A loop-borne tryptophan, with threonine and glycine just before it in the chain, marks the site examined here on the peptide methionine sulfoxide reductase MsrB. The binder is an antibody Fv.

Target sequence: MSNEKESNDLTPEQRYVTQDHGTEPAYSGKYNDTKTEGSYNCVCCGVELFSSSSKFDSGTGWPSFWEPASDESVETQEDLTLGMKRIEVHCQNCQAHLGHVFPDGPQPTGLRYCINSVSLDLEPKNLEED

Starting binder: VH: QVQLVETGGGLVQPGGSLRLSCEASEIDFSRHNLTWVRQAPGKGLEWVSLIAVNGKTFLSDSLKGRFTVSRDNSKNTMNLEMNSLRAGDTAVYYCAREEDRIGSSGLVWGQGTTVTVSS VL: AIQLTQSPSSLSASVGDRVTITCQATHDVPSNLNWYQQKPGKAPKLLIYDVSFLHTGVPSRFSGSGFGTTFTFTISSLQPEDIATYFCHQFYNAQEIFGPGTKVEIK

The predicted pose of the binder on its target:
Amino acid sequence: MSNEKESNDLTPEQRYVTQDHGTEPAYSGKYNDTKTEGSYNCVCCGVELFSSSSKFDSGTGWPSFWEPASDESVETQEDLTLGMKRIEVHCQNCQAHLGHVFPDGPQPTGLRYCINSVSLDLEPKNLEED
Amino acid sequence: QVQLVETGGGLVQPGGSLRLSCEASEIDFSRHNLTWVRQAPGKGLEWVSLIAVNGKTFLSDSLKGRFTVSRDNSKNTMNLEMNSLRAGDTAVYYCAREEDRIGSSGLVWGQGTTVTVSS
Amino acid sequence: AIQLTQSPSSLSASVGDRVTITCQATHDVPSNLNWYQQKPGKAPKLLIYDVSFLHTGVPSRFSGSGFGTTFTFTISSLQPEDIATYFCHQFYNAQEIFGPGTKVEIK
Repeated sequence: MSNEKESNDLTPEQRYVTQDHGTEPAYSGKYNDTKTEGSYNCVCCGVELFSSSSKFDSGTGWPSFWEPASDESVETQEDLTLGMKRIEVHCQNCQAHLGHVFPDGPQPTGLRYCINSVSLDLEPKNLEED
Repeated sequence: QVQLVETGGGLVQPGGSLRLSCEASEIDFSRHNLTWVRQAPGKGLEWVSLIAVNGKTFLSDSLKGRFTVSRDNSKNTMNLEMNSLRAGDTAVYYCAREEDRIGSSGLVWGQGTTVTVSS
Repeated sequence: AIQLTQSPSSLSASVGDRVTITCQATHDVPSNLNWYQQKPGKAPKLLIYDVSFLHTGVPSRFSGSGFGTTFTFTISSLQPEDIATYFCHQFYNAQEIFGPGTKVEIK
């Protein structure tokens, strides 16, 4: 399989976001308040998208990152017209919808990647069974 | 698109209590954050509370200790318990939710229910 | 805490006029500022979300712009059905923050 947006193992909420371009409600996602160090991977294909080191509290109620894990983690499209336009963010590997990026973020990038928790799977730095 | 319906408003004496409810047909409340906003006669909009999908509650600082928000997903309702009511609580109370299809914090509102606190 | 102000507090204009309303935040805010129309006796109606995007079914004469602390709402050609009060709104730190409103009337 596969780099397709669709996966047989996705929950309805994960599919709604990654394939149907839905958005989870603010403050409802499991990673909004998370401080755990680790890698935020694409829920659909498993590639690393964001690192906990770029995560910040934006006050929006969604997980927010000031940069992707690498230049090749995500795809964006920028369309500068009258007023601000939203720029959609996709997993570069499988094209899963992740969220949006805004130019209202912190230094050093000035960017806020506003990402749905259900599009992510956190791999903690220490993977221990409790 | 969505009809949020508030009930439970009415006339109450200072110091009294009321319970407001918000219901919807054709919308699964378990998938939405839900918000109470009020508007005193001739005044602007004032946030009261938010209850998130995961059950977290947020309440205006000025109303803590007097108001409590809850949800019952099995009944598809949100409720606002209002205690120790004062004349300043007289308002139309709106239920609202965010429009999750557009990925925004923009709100879709019910029609409101009127609470009047007067002796 | 973030507060929103609006100017003017009221205005009166003729049909066909361009109307501009400004919303000012006390701090930089995320680009999720919204605008609502409220007609007398009715609930608010979402017009513009995330600064500049028209909600479904909203006429193109409505527009929004802005960044940081200053946001502008415009009606390019005022119509009789646009008589209402207009509110800006910001969601921040789990709070719904509203401007005080701008009342728009026809001359």

All structures, and all gains, losses and unchanged outcomes, are computed estimates rather than measurements. Heavy- and light-chain residues carry the prefixes H: and L:, while unprefixed residues, such as that tryptophan, Trp62, belong to the target. Numbering is sequential along each chain. Each step modifies the reference, the best design so far, and is compared with it.

## Step 1: L:30 and L:93

Changing L:proline 30 to tyrosine and L:asparagine 93 to lysine is predicted to be severely damaging. In the reference, L:Pro30 in CDR-L1 rests against Thr60, and L:Asn93 in CDR-L3 forms a backbone-to-backbone hydrogen bond with Gly59. The variant cannot be placed reliably on the target, so contacts cannot explain the loss. The starting design remains the reference.

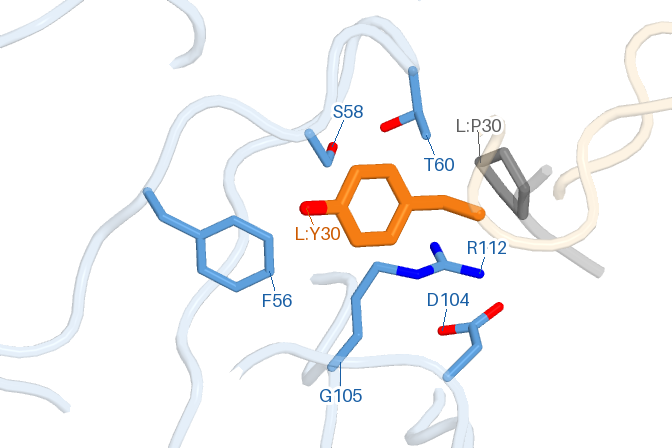
L:proline 30 to tyrosine near Ser58, Thr60 and Arg112, with the old side chain gray, the new one orange and target residues blue. Throughout, dashed lines are the polar contacts of just the one model drawn; the text counts only contacts that most of the models share.

## Step 2: H:104 and L:93

With H:serine 104 to asparagine and L:asparagine 93 to glycine, predicted binding is much weaker. H:Ser104 in CDR-H3 has no stable contact to lose, whereas glycine might loosen the CDR-L3 backbone that bonds to Gly59. This is tentative, because again no dependable pose emerges. Neither substitution is kept.

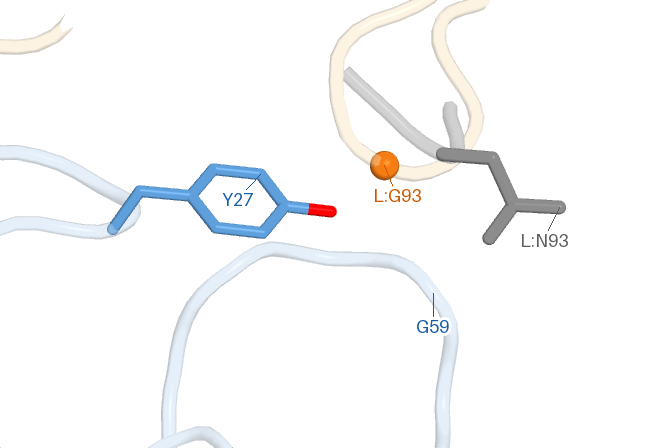
L:asparagine 93 to glycine, shown with Tyr27 and Gly59.

## Step 3: H:103 and H:104

Substituting H:glycine 103 to methionine and H:serine 104 to histidine makes predicted affinity rise sharply. The glycine only grazes Thr23, but H:Met103 packs against Thr23, Trp62 and Cys114, and its backbone bonds to Arg86 in place of that of H:Ile102. H:His104 meets Thr60, Trp62 and Phe102 and hydrogen-bonds to Arg112.

Larger side chains probably help by covering a partly aromatic surface that the small ones leave unused, though their shares cannot be separated. Both enter the reference.

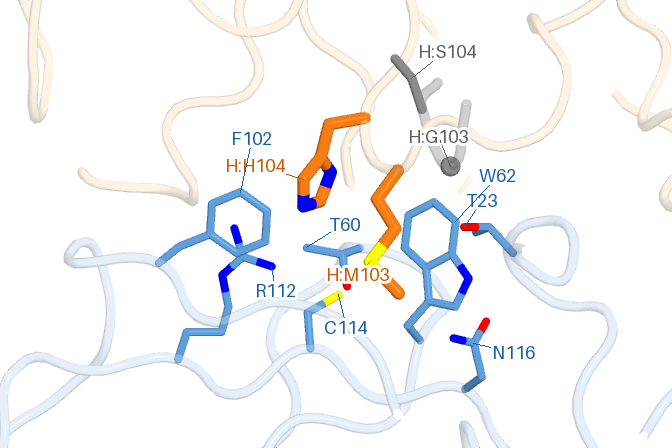
H:glycine 103 to methionine and H:serine 104 to histidine among Thr23, Trp62, Phe102, Arg112 and Cys114.

## Step 4: L:53 and L:94

The variant carrying L:phenylalanine 53 to valine and L:alanine 94 to proline is expected to be a far weaker binder. In CDR-L2, the phenylalanine lies along Met84, Lys85 and Arg86, while valine reaches only Leu82 and Met84. In CDR-L3, proline gives up both the alanine's packing and its backbone hydrogen bond with Tyr27, perhaps because proline is rigid and lacks an amide hydrogen. The reference stands.

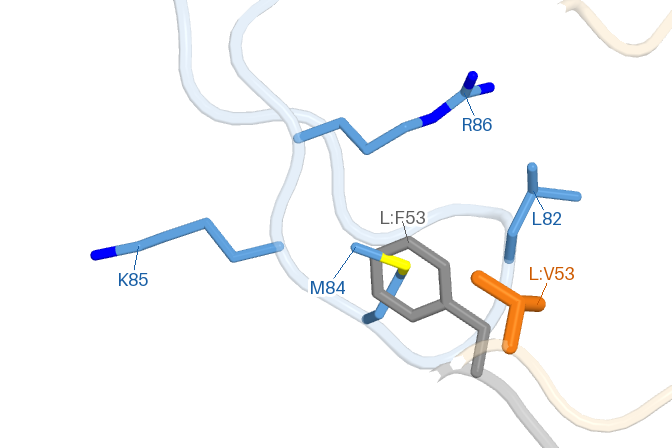
L:phenylalanine 53 to valine beside Leu82, Met84, Lys85 and Arg86.

## Step 5: H:104 and L:53

Predicted affinity falls with H:histidine 104 to arginine and L:phenylalanine 53 to threonine. The histidine's packing and hydrogen bond give way to a positive charge near Arg112, a likely source of repulsion. L:Thr53 touches Gly83 and Met84 but not Arg86, which also loses its salt bridge with L:Asp50 and its bond to H:Met103. The pair is discarded.

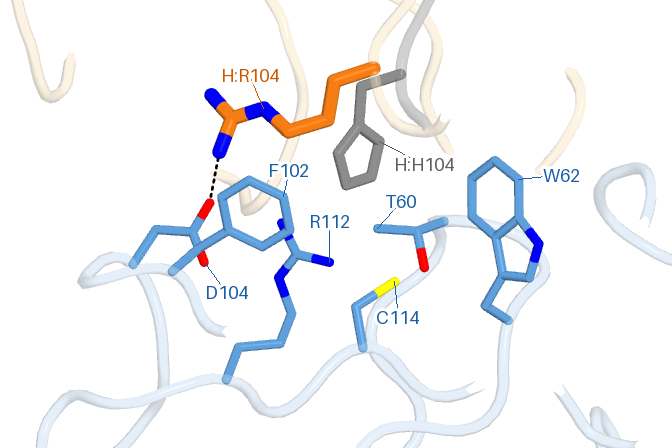
H:histidine 104 to arginine near Trp62, Phe102 and Arg112.

## Step 6: H:102 and H:103

Combining H:isoleucine 102 to methionine with H:methionine 103 to phenylalanine is predicted to be deleterious. The two positions roughly trade places. H:Met102 leaves the isoleucine's spot on Leu82 for Thr23, Trp62, His100, Phe102 and Cys114, while H:Phe103 turns toward Leu82, Met84 and Arg86. H:His104 loses its Arg112 bond and some packing, gaining a bond to the Thr60 backbone.

The Trp62 surface appears to suit methionine, but supplying it from the neighbouring position may distort the loop. The reference is unchanged.

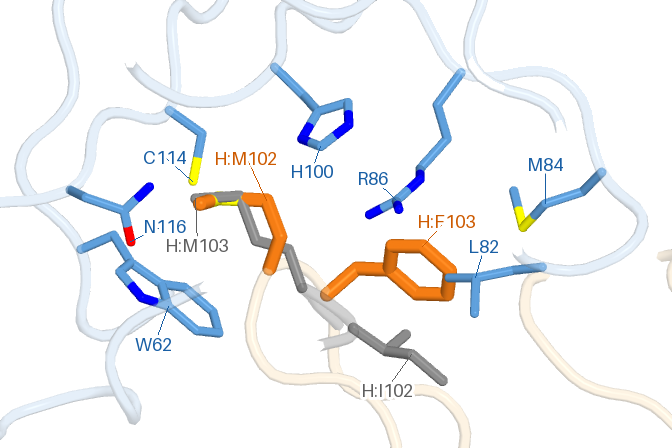
H:isoleucine 102 to methionine and H:methionine 103 to phenylalanine, with Trp62, Leu82, Met84, Arg86 and Cys114.

## Step 7: H:54 and H:104

After H:asparagine 54 to alanine and H:histidine 104 to tyrosine, predicted binding is far weaker. Alanine removes a hydrogen bond from CDR-H2 to the Tyr27 backbone. Tyrosine retains the histidine's partners, including the Arg112 bond, yet backbone bonds from H:Met103 to Arg86 and from L:Ser31 to Asp104 disappear. The larger ring may displace its neighbours, but its effect is not isolated. Both substitutions are dropped.

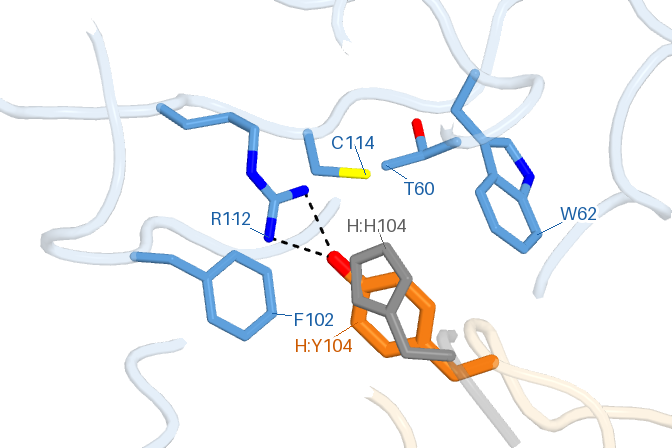
H:histidine 104 to tyrosine against Thr60, Trp62, Phe102 and Arg112.

## Step 8: L:49 and L:92

Together, L:tyrosine 49 to glycine and L:tyrosine 92 to arginine are predicted to be strongly damaging. The framework tyrosine packs against Met84 and the CDR-L3 tyrosine against Gly59, whereas their replacements barely reach the target. A flat ring plausibly covers the exposed backbone of a glycine better than a flexible, charged chain does. H:Phe58 also comes off Tyr27, and the reference is retained.

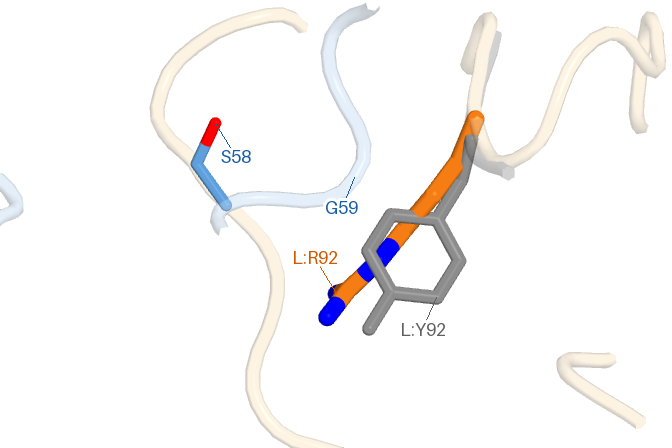
L:tyrosine 92 to arginine next to Ser58 and Gly59.

## Step 9: H:58, H:100, H:102 and L:49

The combination of H:phenylalanine 58 to tyrosine, H:aspartate 100 to tyrosine, H:isoleucine 102 to aspartate and L:tyrosine 49 to tryptophan is predicted to be advantageous. H:Tyr100 replaces a residue without stable contacts and packs against Thr23, Pro25, Ala26 and Trp62. H:Asp102 exchanges Leu82 for a salt bridge with Arg86, packing on His100 and a backbone bond to Thr23, although it lies near the like-charged Asp79. H:Met103 switches its backbone bond from Arg86 to Thr23 and adds Gly99 and His100.

Meanwhile, H:Tyr58 only brushes Tyr27, L:Trp49 leaves Met84, and H:His104 loses packing on Thr60 and Trp62. The new CDR-H3 packing and charge pairing probably outweigh these losses. All four substitutions are carried forward.

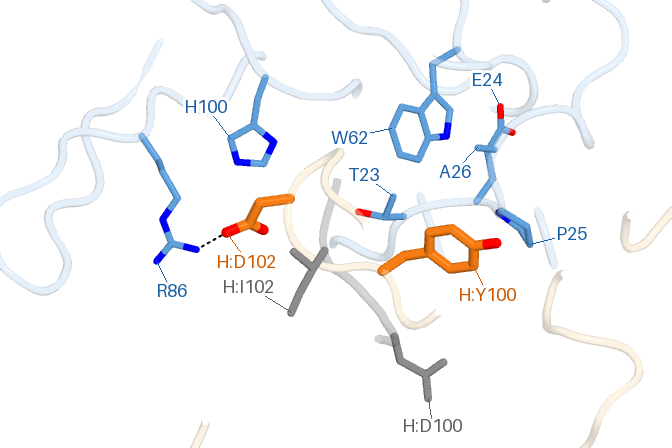
H:aspartate 100 to tyrosine and H:isoleucine 102 to aspartate, with Thr23, Pro25, Trp62, Arg86 and His100.

## Step 10: H:33, L:53, L:92 and L:94

Predicted affinity falls steeply with H:asparagine 33 to leucine, L:phenylalanine 53 to asparagine, L:tyrosine 92 to leucine and L:alanine 94 to tryptophan. The original residues engage the Ala26 backbone, the Met84 loop, Gly59 and Tyr27, respectively. Leucine's side chain cannot hydrogen-bond as H:Asn33 does, and tryptophan may be too bulky beside Tyr27, but without a credible pose the cause stays open. None is adopted.

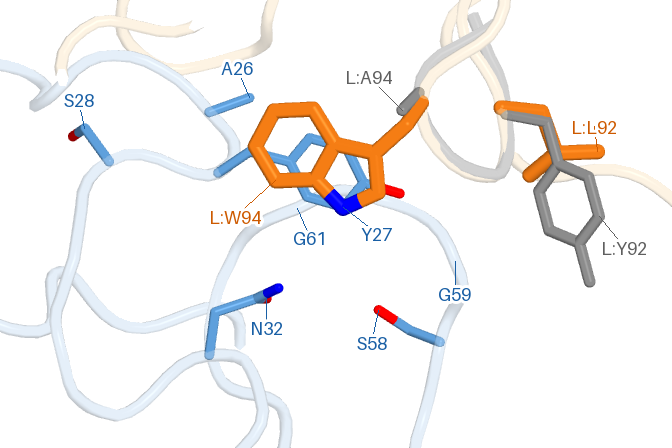
L:alanine 94 to tryptophan and L:tyrosine 92 to leucine, laid onto the reference pose near Tyr27, Ser58 and Gly59.

## Step 11: H:58 and H:106

With H:tyrosine 58 to histidine and H:glycine 106 to threonine, the design is expected to be a stronger binder. The contacts do not explain this, since neither new residue holds a steady contact and the marginal touch on Tyr27 disappears. H:Asn54 even loses its bond to the Tyr27 backbone, suggesting that this bond is dispensable. The variant becomes the reference.

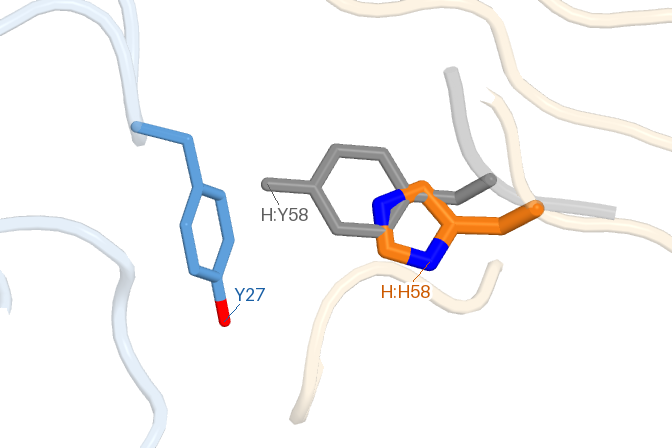
H:tyrosine 58 to histidine, shown with Tyr27.

## Step 12: H:104 and H:105

Changing H:histidine 104 to serine and H:serine 105 to proline weakens predicted binding. Both original residues now only skim Trp62. H:Ser104 makes no stable contact and H:Pro105 packs against the tryptophan, but H:Met103 loses its Thr23 bond and His100 packing, and the L:Ser31 backbone releases Asp104. A reshaped CDR-H3 may cost more than the local contact gains, and the reference stays.

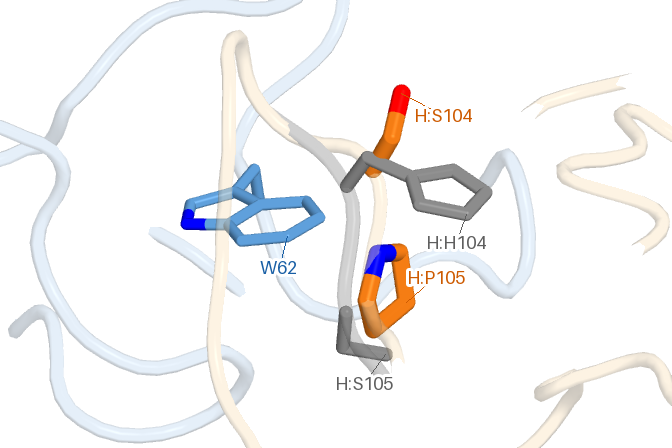
H:histidine 104 to serine and H:serine 105 to proline beside Trp62.

## Step 13: H:104 and L:91

The pairing of H:histidine 104 to asparagine with L:phenylalanine 91 to isoleucine is predicted to be neutral. H:Asn104 lightly touches Trp62 and Phe102, a role as marginal as the histidine's, and L:Ile91 gives up the phenylalanine's packing on Tyr27. Neither ring appears essential in this background. With no gain, the reference is kept.

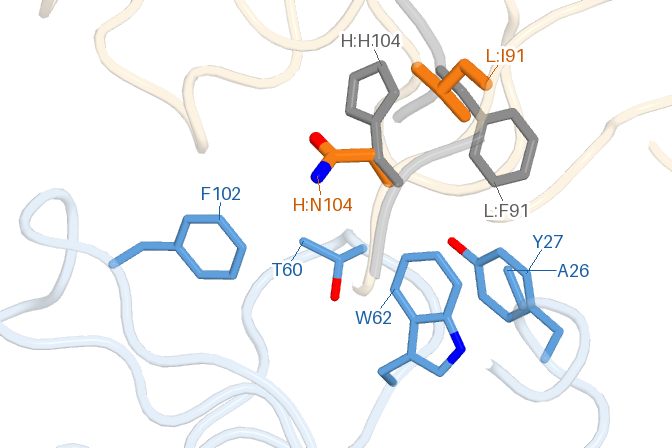
H:histidine 104 to asparagine and L:phenylalanine 91 to isoleucine, with Tyr27, Trp62 and Phe102.

## Step 14: H:100, H:104, L:30 and L:93

Introducing H:tyrosine 100 to aspartate, H:histidine 104 to serine, L:proline 30 to tyrosine and L:asparagine 93 to glycine is predicted to be highly deleterious. H:Asp100 only grazes the surface the tyrosine covers, H:Ser104 stays marginal, and H:Asp102 and H:Met103 both lose their backbone bonds to Thr23. L:Tyr30 trades Thr60 and Arg112 for Phe56 and Asp104, while L:Gly93 keeps the Gly59 bond and adds one to Tyr27. A loosened CDR-H3 is a plausible cause, though not an isolated one. The set is rejected.

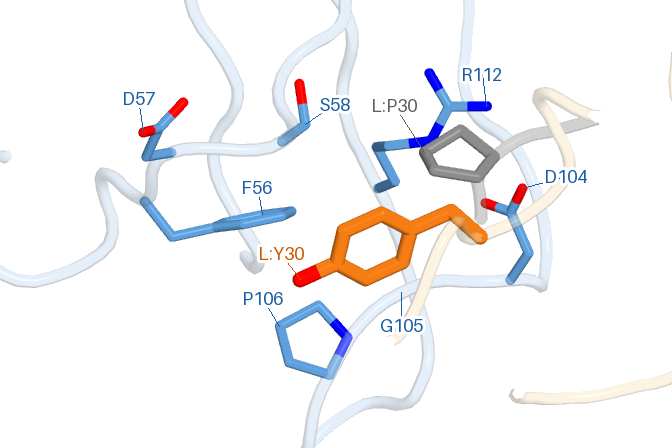
L:proline 30 to tyrosine among Phe56, Ser58, Asp104 and Arg112.

## Step 15: L:51 and L:53

Substituting L:valine 51 to isoleucine and L:phenylalanine 53 to glycine is predicted to be tolerated, with essentially no change. Position L:51 loses a slight touch on Met84, and L:53 loses its packing on Arg86. L:Trp49 gains contact with Leu82 and Met84, and L:Asp50 with Met84, which may compensate. The ring at L:53 is thus dispensable here, hinting that the accompanying substitutions matter in steps 4, 5 and 10. The reference does not change.

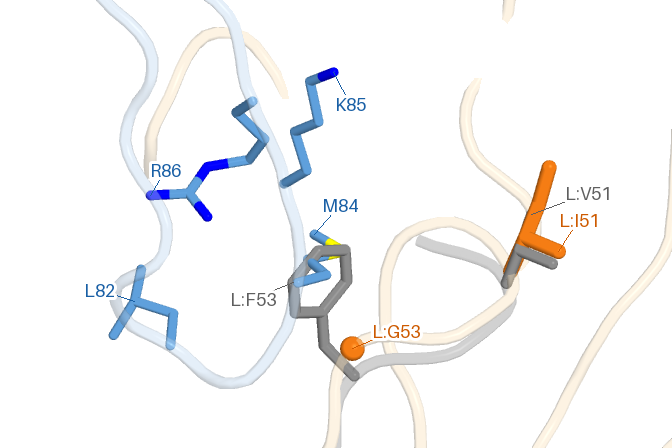
L:valine 51 to isoleucine and L:phenylalanine 53 to glycine near Leu82, Met84 and Arg86.

## Step 16: H:100 and L:53

Predicted binding is much weaker with H:tyrosine 100 to glycine and L:phenylalanine 53 to tyrosine. Glycine abandons all packing on Thr23, Pro25, Ala26 and Trp62. L:Tyr53 gains hydrogen bonds to Arg86 and the Met84 backbone, so the missing ring at H:100 is the likelier cause, consistent with step 14. Neither substitution is retained.

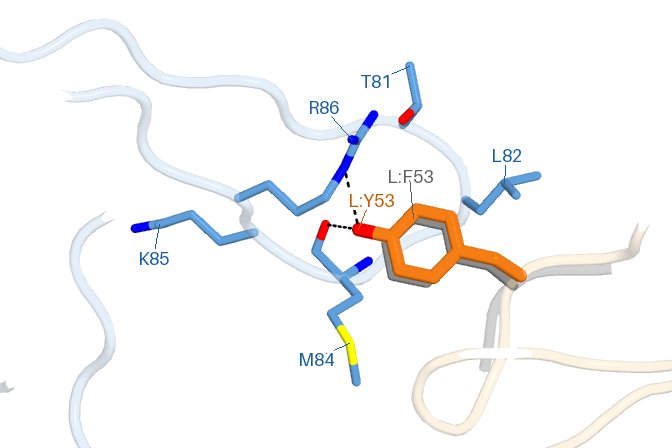
L:phenylalanine 53 to tyrosine alongside Met84, Lys85 and Arg86.

## Step 17: H:33 and L:52

The variant with H:asparagine 33 to lysine and L:serine 52 to arginine is expected to be a much weaker binder, and its pose shifts. In CDR-H1, lysine bonds to the backbone of Ser58 instead of Ala26. L:Arg52 packs against Leu82 and bonds to its backbone, where serine hardly reaches. H:Arg31 gains Tyr27 and a salt bridge with Asp33, but H:Val53 leaves Pro25 and H:Tyr100 leaves Thr23 and Pro25. The long side chains seem to find new partners at the expense of the established fit, and both are discarded.

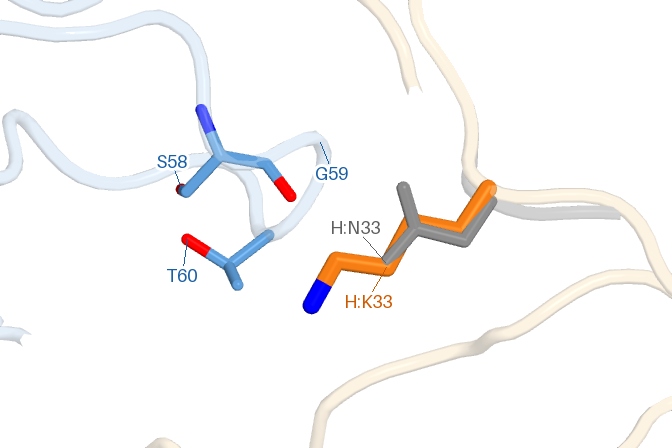
H:asparagine 33 to lysine near Ser58, Gly59 and Thr60, with the previous binder laid onto the new pose.

## Final design and site preferences

The best design is the reference from step 11, with predicted binding far stronger than at the start and a confidently modelled interface. It carries H:His58, H:Tyr100, H:Asp102, H:Met103, H:His104, H:Thr106 and L:Trp49.

Final binder: VH: QVQLVETGGGLVQPGGSLRLSCEASEIDFSRHNLTWVRQAPGKGLEWVSLIAVNGKTHLSDSLKGRFTVSRDNSKNTMNLEMNSLRAGDTAVYYCAREEYRDMHSTLVWGQGTTVTVSS VL: AIQLTQSPSSLSASVGDRVTITCQATHDVPSNLNWYQQKPGKAPKLLIWDVSFLHTGVPSRFSGSGFGTTFTFTISSLQPEDIATYFCHQFYNAQEIFGPGTKVEIK

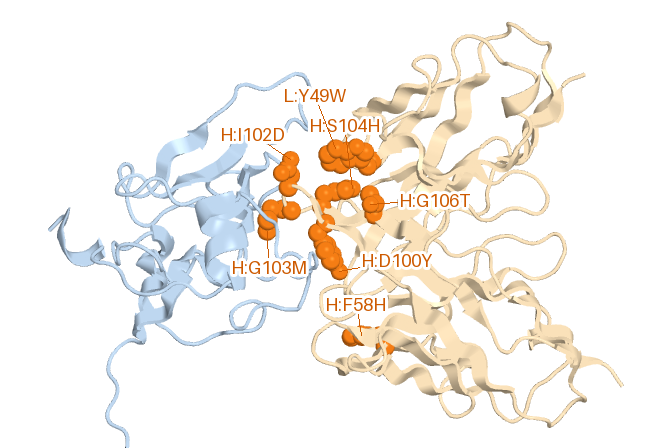
The final complex, with the target pale blue, the binder pale orange and side chains that differ from the start as orange spheres.

Because substitutions arrive in groups, preferences for single positions are inferences. The predictions favor a CDR-H3 that covers the surface around Trp62: an aromatic ring at H:100 over Thr23, Pro25 and Ala26, a flexible hydrophobic methionine at H:103 reaching His100, Phe102 and Cys114, and an acidic H:102 paired with Arg86.

Around this core, they favor keeping the short polar H:Asn33 on the Ala26 backbone, the small L:Ala94 against Tyr27, L:Tyr92 and L:Asn93 at Gly59, and the compact L:Pro30 by Thr60. Positions L:51, L:53 and L:91 appear more permissive, and H:104 accepts histidine or, in the later background, asparagine. The predictions disfavor positive charge beside Arg112, a small residue at H:100, proline at L:94 or H:105, and new peripheral contacts that pull CDR-H3 away from Thr23.